The site on this Pseudomonas peptidase posed a problem of mixed chemistry. Aromatic and aliphatic side chains lay among glutamines, arginines and acidic residues, so a nanobody had to cover greasy surface without leaving polar groups buried and unpaired. All structures and outcomes here were computed rather than measured, so every effect on binding is a prediction.

Target sequence: MALHIKRQALEQVLAHARRDHPIETCGIVASSLAGQVATRVVPMRNQAASTTFFQFDSREQLQVFRSLEERNEFHQAIYHSHTASEAYPSQDDVEYAGYPEAHHLIVSTWERTKEPVRSFRVLHGKVIEESISILE

Starting nanobody: QVQLQESGGGLVQAGGSLRLSCAASGTITSLNPMGWYRQAPGKEREFVATISGRGITNYADSVKGRFTISRDNAKNTVYLQMNSLKPEDTAVYYCAVIRFGRRGAFYWGQGTQVTVSS

This is the structural model for those sequences.
């Protein structure tokens, strides 16, 4: 199933990743519960000391997910960036994926990348690539 | 679906200690962050402490140095060791967890009462 995302939201994700390069970025793109279109970008702090994976700050993560519940929103996409590799899940990304019903949107700011924006589902350690449908 | 069961609350004199426990059941992994919030009478529910799946902790300024959050990933249980308790710590303490499922990603427990008398 394709990731449906508003162009403005995707542009915000890309801007976040480019601004913070070479630090890996992360966050959420929320949808309404009624719709399944990733629309509202929630940039989040990457607390990881590693260049091979990201980690949300847990206080911020709890606050953001509490807010999603209050807004009747869903974490439609979880995004992060790669600064020195292609937009494909690392072993750590797969092993530590905790969002089975979310799309994993990966953006590469690596100058050599061939496919800078890709979307995946990670289900029981299996990576499934899905298309991105950009809505105006 | 996730069920959260808090325990360990009670009455204690100022300066005393309590240890809260919260066991999570259902489909949850060691990767899900867990935390504690509290609600005093007439106040909004406020953040107390969190612990990530990797053990990284955060605390509200009002409890730093007095409270310690920990987790046992094998039991999906989070603990809050509360030392040097003050009357202003009196509240219902709620366990919280993020679980990523179909609907509702955020779960509260039923709460456990902590009362600190002077």
């Amino acid at each position: 199933m394709a990731l449906h995302i508003k162009r403005q939201a995707l542009e915000q994700v890309l801007a976040h990743a480019r601004r913070d390069h070479p630090i890996e970025t992360c966050g959420i793109v929320a949808s309404s519960l009624a719709g399944q279109v990733a629309t509202r970008v929630v940039p989040m702090r990457n607390q990881a000391a590693s260049t091979t994976f990201f980690q949300f700050d847990s206080r911020e993560q709890l606050q953001v997910f509490r807010s999603l519940e209050e807004r009747n929103e869903f974490h439609q996409a979880i995004y992060h960036s790669h600064t020195a590799s292609e937009a494909y899940p690392s072993q750590d990304d797969v092993e530590y994926a905790g969002y089975p019903e979310a799309h994993h949107l990966i953006v590469s700011t690596w100058e050599r990348t061939k496919e800078p924006v890709r979307s995946f589902r990670v289900l029981h350690g299996k990576v499934i690539e899905e298309s991105i449908s950009i809505l105006e | 679906q996730v069920q959260l069961q808090e325990s360990g609350g009670g009455l204690v004199q100022a300066g005393g200690s309590l240890r809260l426990s919260c066991a999570a059941s259902g489909t949850i992994t060691s990767l899900n962050p867990m935390g504690w919030y509290r609600q005093a009478p007439g106040k909004e529910r406020e953040f107390v402490a969190t612990i990530s799946g990797r053990g990284i902790t955060n605390y509200a300024d009002s409890v730093k140095g007095r409270f310690t959050i920990s987790r046992d990933n094998a039991k999906n249980t989070v603990y809050l060791q509360m030392n040097s308790l003050k009357p202003e710590d009196t509240a219902v303490y709620y366990c919280a967890v993020i679980r990523f499922g179909r609907r509702g990603a955020f779960y509260w427990g039923q709460g456990t009462q902590v009362t600190v008398s002077s």

Residues are numbered sequentially along each chain, without an antibody scheme. Each step was made on the parent, the best design up to that point, and compared with it.

## Step 1: S52I+R54N

S52I+R54N, in CDR2, sharply decreased predicted affinity, and the starting design remained the parent. S52 had hydrogen-bonded to target Q55, while R54 lay against target Y96. Isoleucine lacks a hydroxyl and asparagine lacks arginine's reach, so either swap could have hurt, but the variant could not be placed reliably.

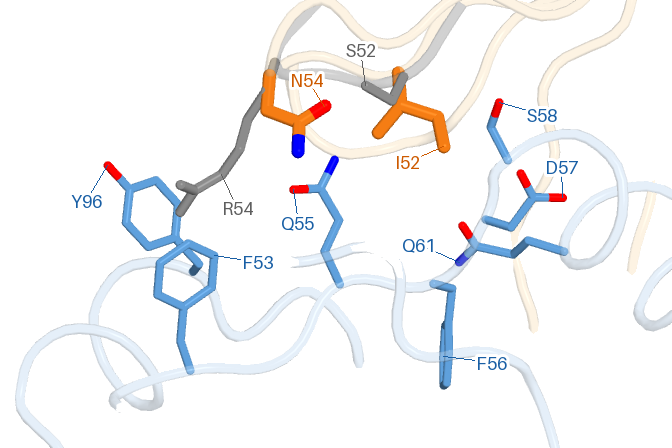
S52I+R54N laid onto the parent's pose, with old side chains gray, new ones orange and target residues, including Q55 and Y96, blue. Throughout, dashed lines are the polar contacts of just the one model drawn; a bond that most other predictions lack is treated as absent in the text.

## Step 2: I56Y+N58Q

I56Y+N58Q made the modelled interaction stronger, and this CDR2 variant became the parent. I56 had only grazed the target, whereas Y56 rested on target F53. N58 had hydrogen-bonded to target D57 and S58. The longer Q58 still bonded to S58, and also reached the target backbone at F56 and S58 and leaned on Q47. The pose shifted, bringing framework E44 into a salt bridge with target R66 and framework Y37 onto target L62. Neither swap could be credited alone.

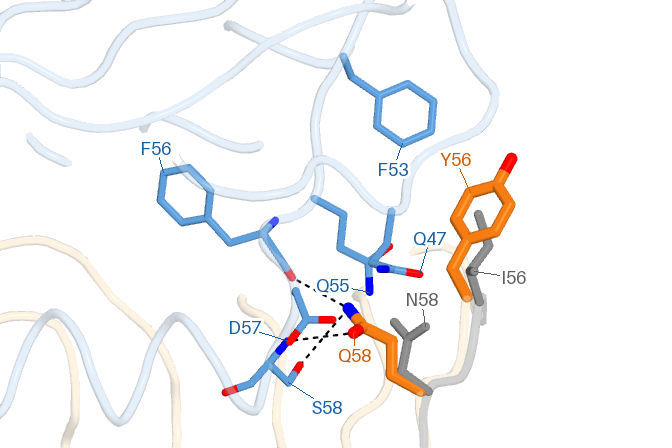
I56Y+N58Q near target Q47, F53, F56 and S58, with the old binder laid onto the new pose.

## Step 3: I98L+F100W

With I98L+F100W in CDR3, the modelled interaction became much weaker, and the swaps were dropped. I98 had made little contact, but F100 had nestled among target F56, F65, H75, I78, Y96 and Y99. Tryptophan may have been too bulky for this largely aromatic pocket, though no trustworthy pose emerged to show it.

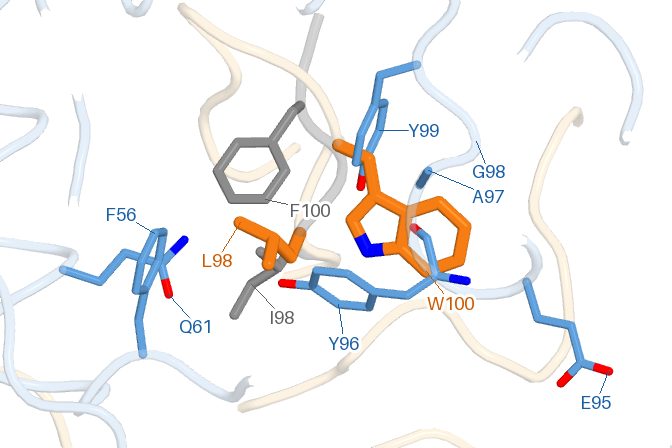
I98L+F100W overlaid on the parent's pose, near target F56, Q61, Y96 and Y99.

## Step 4: R99M+F100I

R99M+F100I left predicted affinity about the same, so the parent stayed. M99 gave up the arginine's contact with target Y99, and I100 met target G98 instead of filling the aromatic pocket. As the binder shifted, its P33 settled against target S58, Q61 and L62, which may have offset those losses.

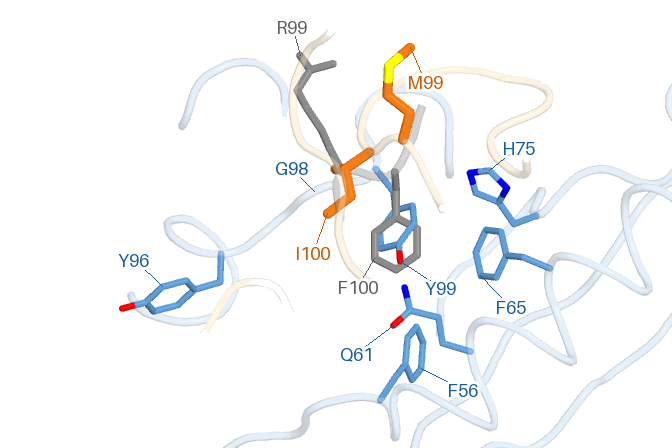
R99M+F100I beside target F56, F65, G98 and Y99.

## Step 5: F100M+R102G

Predicted affinity decreased steeply with F100M+R102G, which was set aside. In a shifted pose, M100 retained only target I78 from the phenylalanine's pocket. R102 had rested on target E101, while G102 merely brushed target H75. Thinner packing and a more flexible CDR3 were both plausible causes.

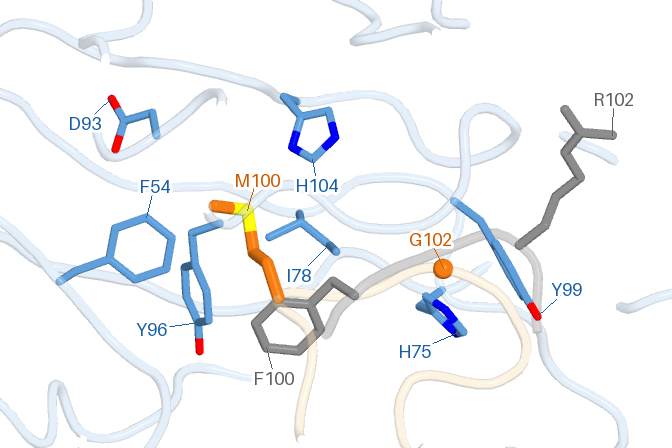
F100M+R102G near target H75, I78 and Y99, with the parent superimposed on the new pose.

## Step 6: T50D

T50D alone made the modelled interaction far weaker and was not kept. In CDR2, T50 had both hydrogen-bonded to and packed against target S58. The variant had no reliable pose, but aspartate probably put a charge where it was costly to shed water, near the acidic target residue D57.

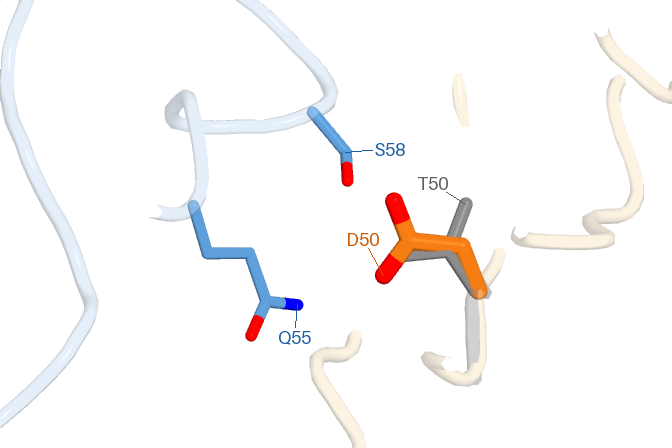
T50D laid onto the parent's pose beside target Q55 and S58.

## Step 7: N32F

After N32F, in CDR1, predicted affinity was essentially unchanged, and the parent was retained. N32 had hydrogen-bonded to target Y99, whereas F32 lay against target Q61, L62 and F65 in a different pose. The ring found a hydrophobic surface, but the rearrangement brought no net gain.

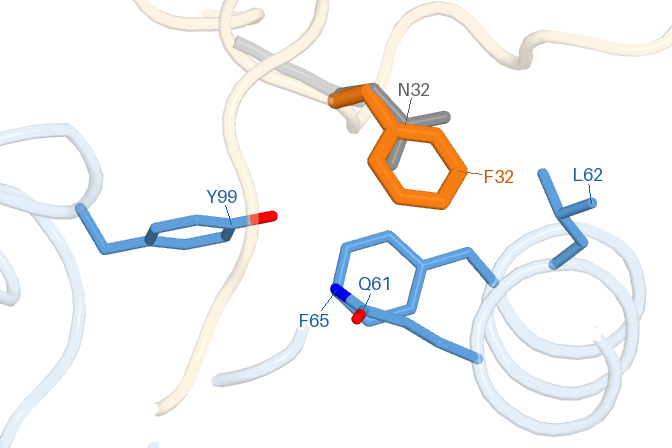
N32F with target Q61, L62, F65 and Y99, the parent laid onto the new pose.

## Step 8: L31G+Q58E

L31G+Q58E brought a large decrease in predicted affinity and was discarded. Glycine removed the CDR1 leucine's packing on target E95. E58 hydrogen-bonded to target Q47 but lost the glutamine's bonds to target F56 and S58, and it sat near the negative charge of target D57. Repulsion and the loss of an amide donor may both have contributed. The shifted pose also broke the binder's salt bridge to target R66.

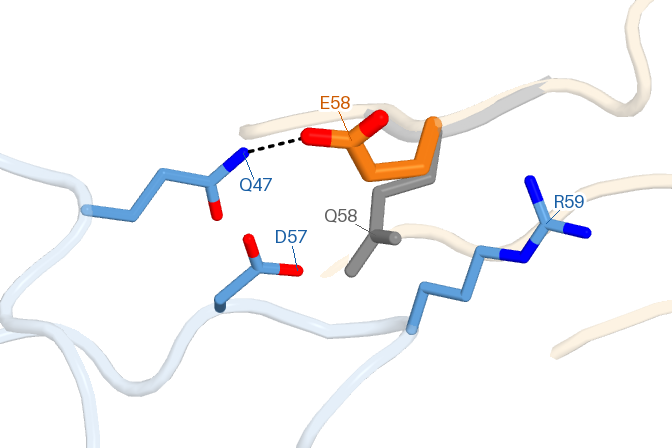
Q58E near target Q47, D57 and R59, with the parent overlaid on the new pose.

## Step 9: P33I+F100R

The modelled interaction got much weaker with P33I+F100R, leaving the parent in place. P33 had packed against target Y96, but I33 only skimmed target Q55 as the binder shifted. R100 left the aromatic pocket and scarcely reached target E101, consistent with a charged group being ill suited to that greasy hollow.

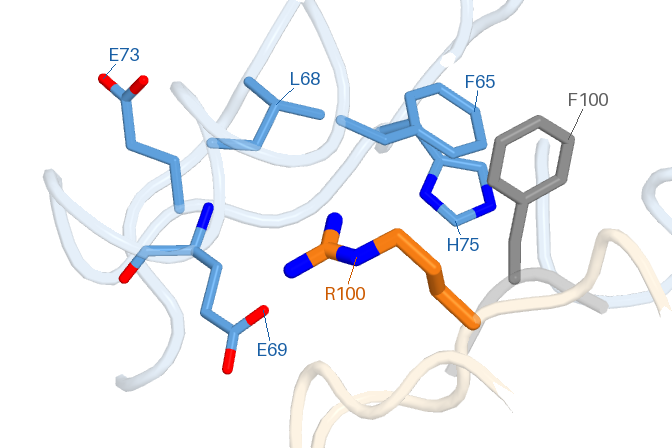
F100R near target F65, E69 and H75, with the parent laid onto the new pose.

## Step 10: Y56I+R99L

Y56I+R99L made no appreciable difference to predicted affinity and was not adopted. Restoring I56 removed the contact with target F53, and L99 lost the one with target Y99, while the shifted binder gained others, including P33 against target Q61. This hinted that Q58 mattered more than Y56 in step 2, although the accompanying swap clouded the comparison.

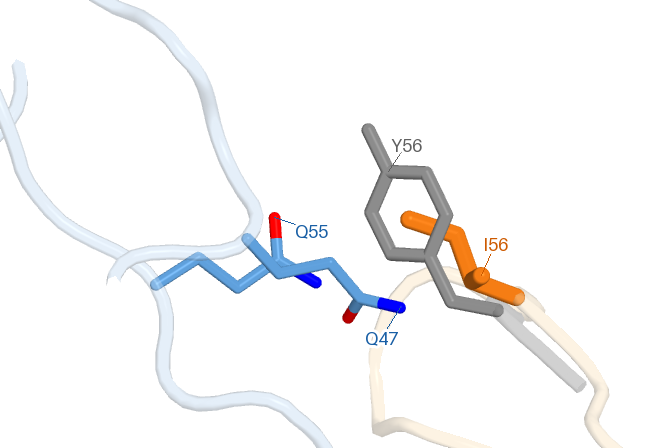
Y56I beside target Q47 and Q55, with the parent superimposed on the new pose.

## Step 11: S52V+I98V

Predicted affinity decreased with S52V+I98V, so neither swap was kept. Both original residues had touched the target only lightly, whereas V52 packed against target S58 and V98 against target Q61, L62 and F65. However, the pose shifted, separating binder E44 from target R66 and binder L31 from target E95. The local gains apparently failed to cover losses elsewhere.

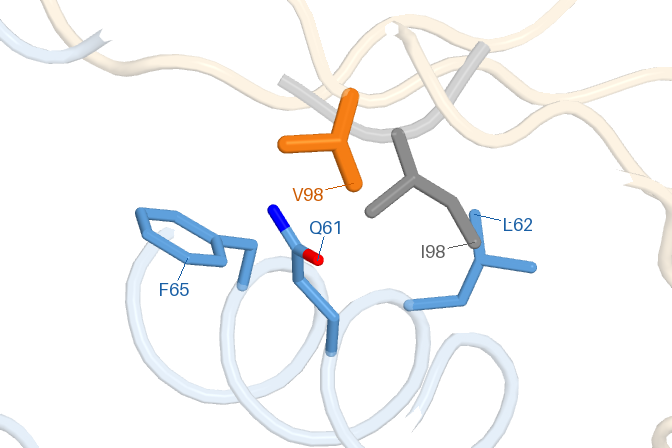
I98V near target Q61, L62 and F65, with the parent laid onto the new pose.

## Step 12: G104L+A105I

G104L+A105I left the modelled interaction far weaker and was dropped. G104 had grazed target H75, and A105 had rested against target F65. No dependable pose was obtained, but the larger side chains may have crowded this surface or distorted CDR3.

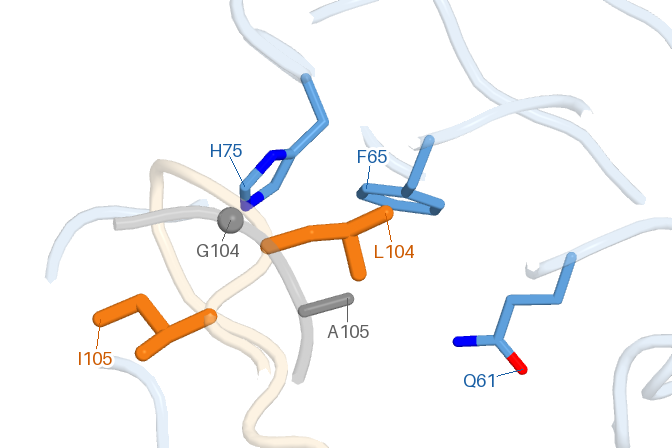
G104L+A105I overlaid on the parent's pose near target Q61, F65 and H75.

## Step 13: R102Y+F106E

R102Y+F106E decreased predicted affinity, and the parent stood. F106 had covered target Q61, L62 and F65, a largely nonpolar helix face that would be expected to disfavor glutamate. The binder took a different pose, with E106 hydrogen-bonding to target S58. Y102 lay on target F53, D92 and Y96, abandoning the arginine's contact with target E101.

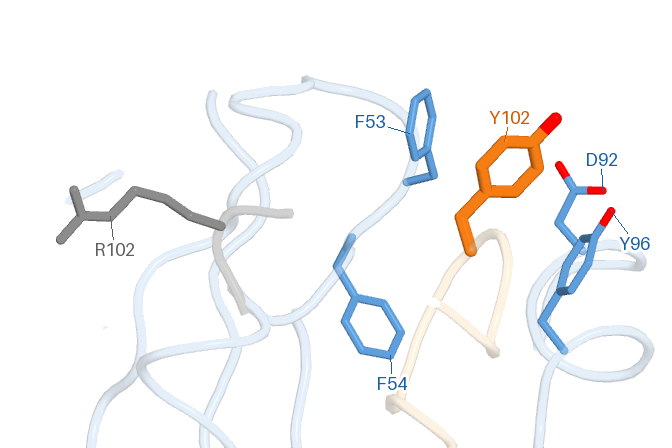
R102Y among target F53, F54, D92 and Y96, with the parent overlaid on the new pose.

## Step 14: A105G

A105G increased predicted affinity and was carried forward in the new parent. Alanine had packed against target F65, which glycine hardly touched. Instead, binder I98 reached F65, binder R99 exchanged its contact with target Y99 for a salt bridge to target E101, and binder R102 met target Q36. Removing a methyl group seemingly gave CDR3 the room or backbone freedom to seat its other side chains better.

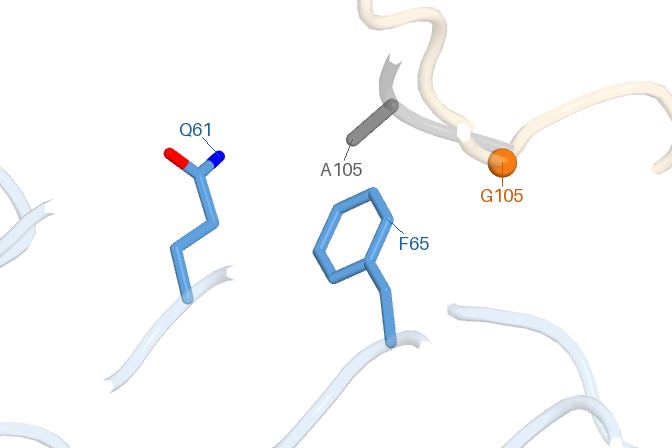
A105G beside target Q61 and F65.

## Step 15: L31F+G101W

L31F+G101W made the modelled interaction much weaker and was rejected. F31 still touched target E95 but lost the leucine's contact with target G98 and its backbone hydrogen bond to target Y99. W101 kept the backbone bond to target H75 and added packing on target E101, yet binder R54, I98 and R103 each lost packing. The extra bulk may have unsettled neighboring residues.

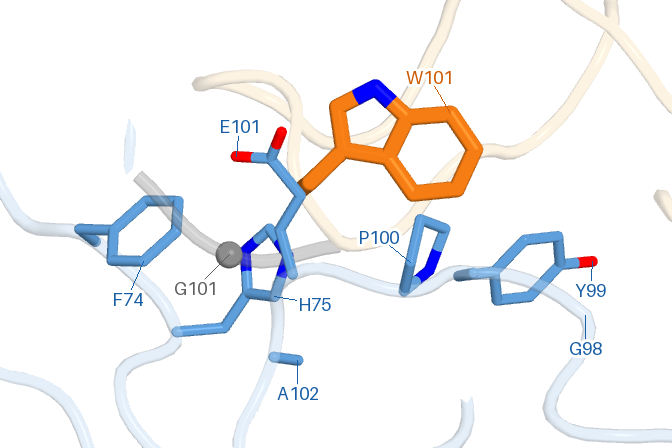
G101W near target F74, H75, Y99 and E101.

## Step 16: G101W+R102H

A steep decrease in predicted affinity followed G101W+R102H, so the parent stayed. In a different pose, W101 packed extensively among target residues including F56, F65, I78 and Y99, the pocket that F100 had filled. H102 lay on target F54 and F56, forfeiting the arginine's hydrogen bonds to the target backbone at L33 and G35. Burying a large ring apparently did not compensate for losing the loop's earlier arrangement.

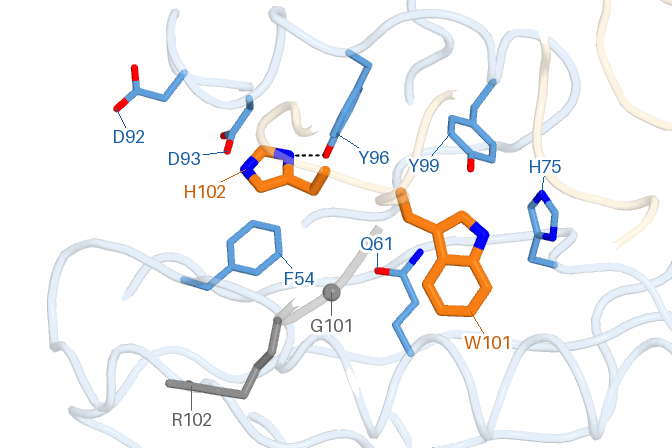
G101W+R102H near target F54, Q61, H75 and Y99, with the parent laid onto the new pose.

## Step 17: R99K+G105V

With R99K+G105V, the modelled interaction became far weaker, and both swaps were discarded. Lysine preserved the positive charge but not the salt bridge to target E101. V105 restored packing on target F65, a contact that alanine had also made. The result fitted a need for space at position 105, although the lost salt bridge could also have explained it.

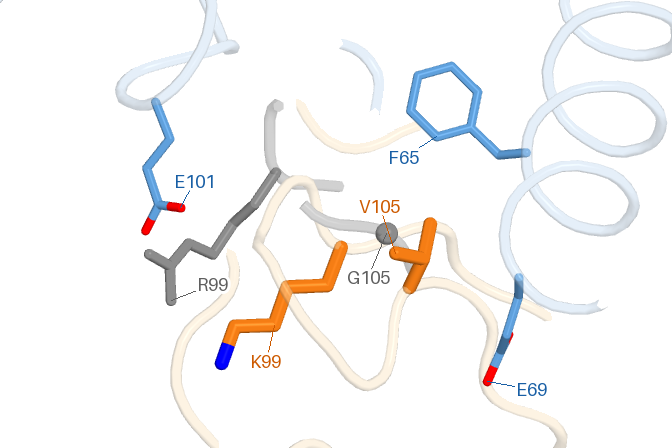
R99K+G105V with target F65, E69 and E101.

## Step 18: G101A+R103P

G101A+R103P greatly decreased predicted affinity and was not kept. The backbone hydrogen bonds from binder G101 to target H75 and from binder R103 to target E101 both disappeared, and the shifted framework lost its hold on target R66. Alanine restricts backbone angles and proline also lacks an amide hydrogen, so either could have disrupted the loop.

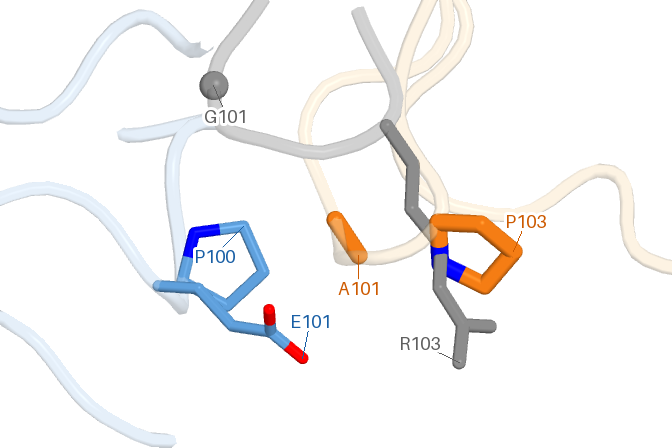
G101A+R103P near target P100 and E101, with the parent superimposed on the new pose.

## The resulting design

The best design carried I56Y+N58Q+A105G. Its predicted affinity was far higher than that of the starting nanobody, and its interface was modelled with moderate confidence.

Final sequence: QVQLQESGGGLVQAGGSLRLSCAASGTITSLNPMGWYRQAPGKEREFVATISGRGYTQYADSVKGRFTISRDNAKNTVYLQMNSLKPEDTAVYYCAVIRFGRRGGFYWGQGTQVTVSS

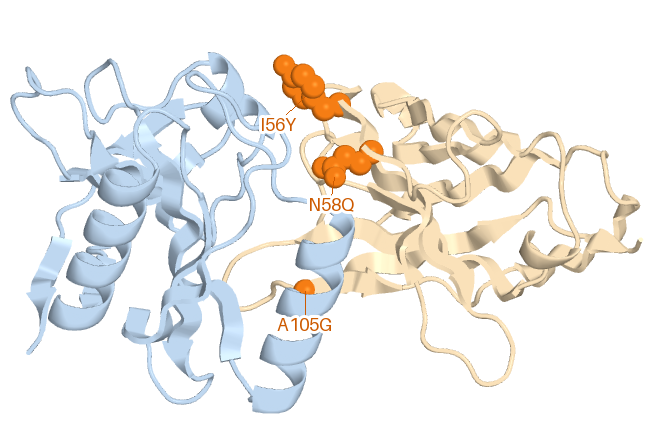
The final complex, with the target pale blue, the binder pale orange and the side chains changed by I56Y+N58Q+A105G as orange spheres.

## What the target wants from a binder

The predictions favored neutral hydrogen-bonding side chains at binder positions 50 and 58, facing target S58, and phenylalanines at 100 and 106, filling the aromatic pocket and covering target L62 and F65. Isoleucine at 100 was tolerated in one paired swap. Complementary charges surrounded this core, with binder E44 meeting target R66, binder R54 meeting target D92 and E95, and binder R99 meeting target E101.

In CDR3, the models favored glycine at 105, the only gain isolated to a single swap. Paired swaps also argued for keeping G101, R102 and R103, whose hydrogen bonds anchored the loop. The predictions disfavored acidic side chains near target D57, charges against the hydrophobic core, and added bulk at binder positions 101, 104 and 105.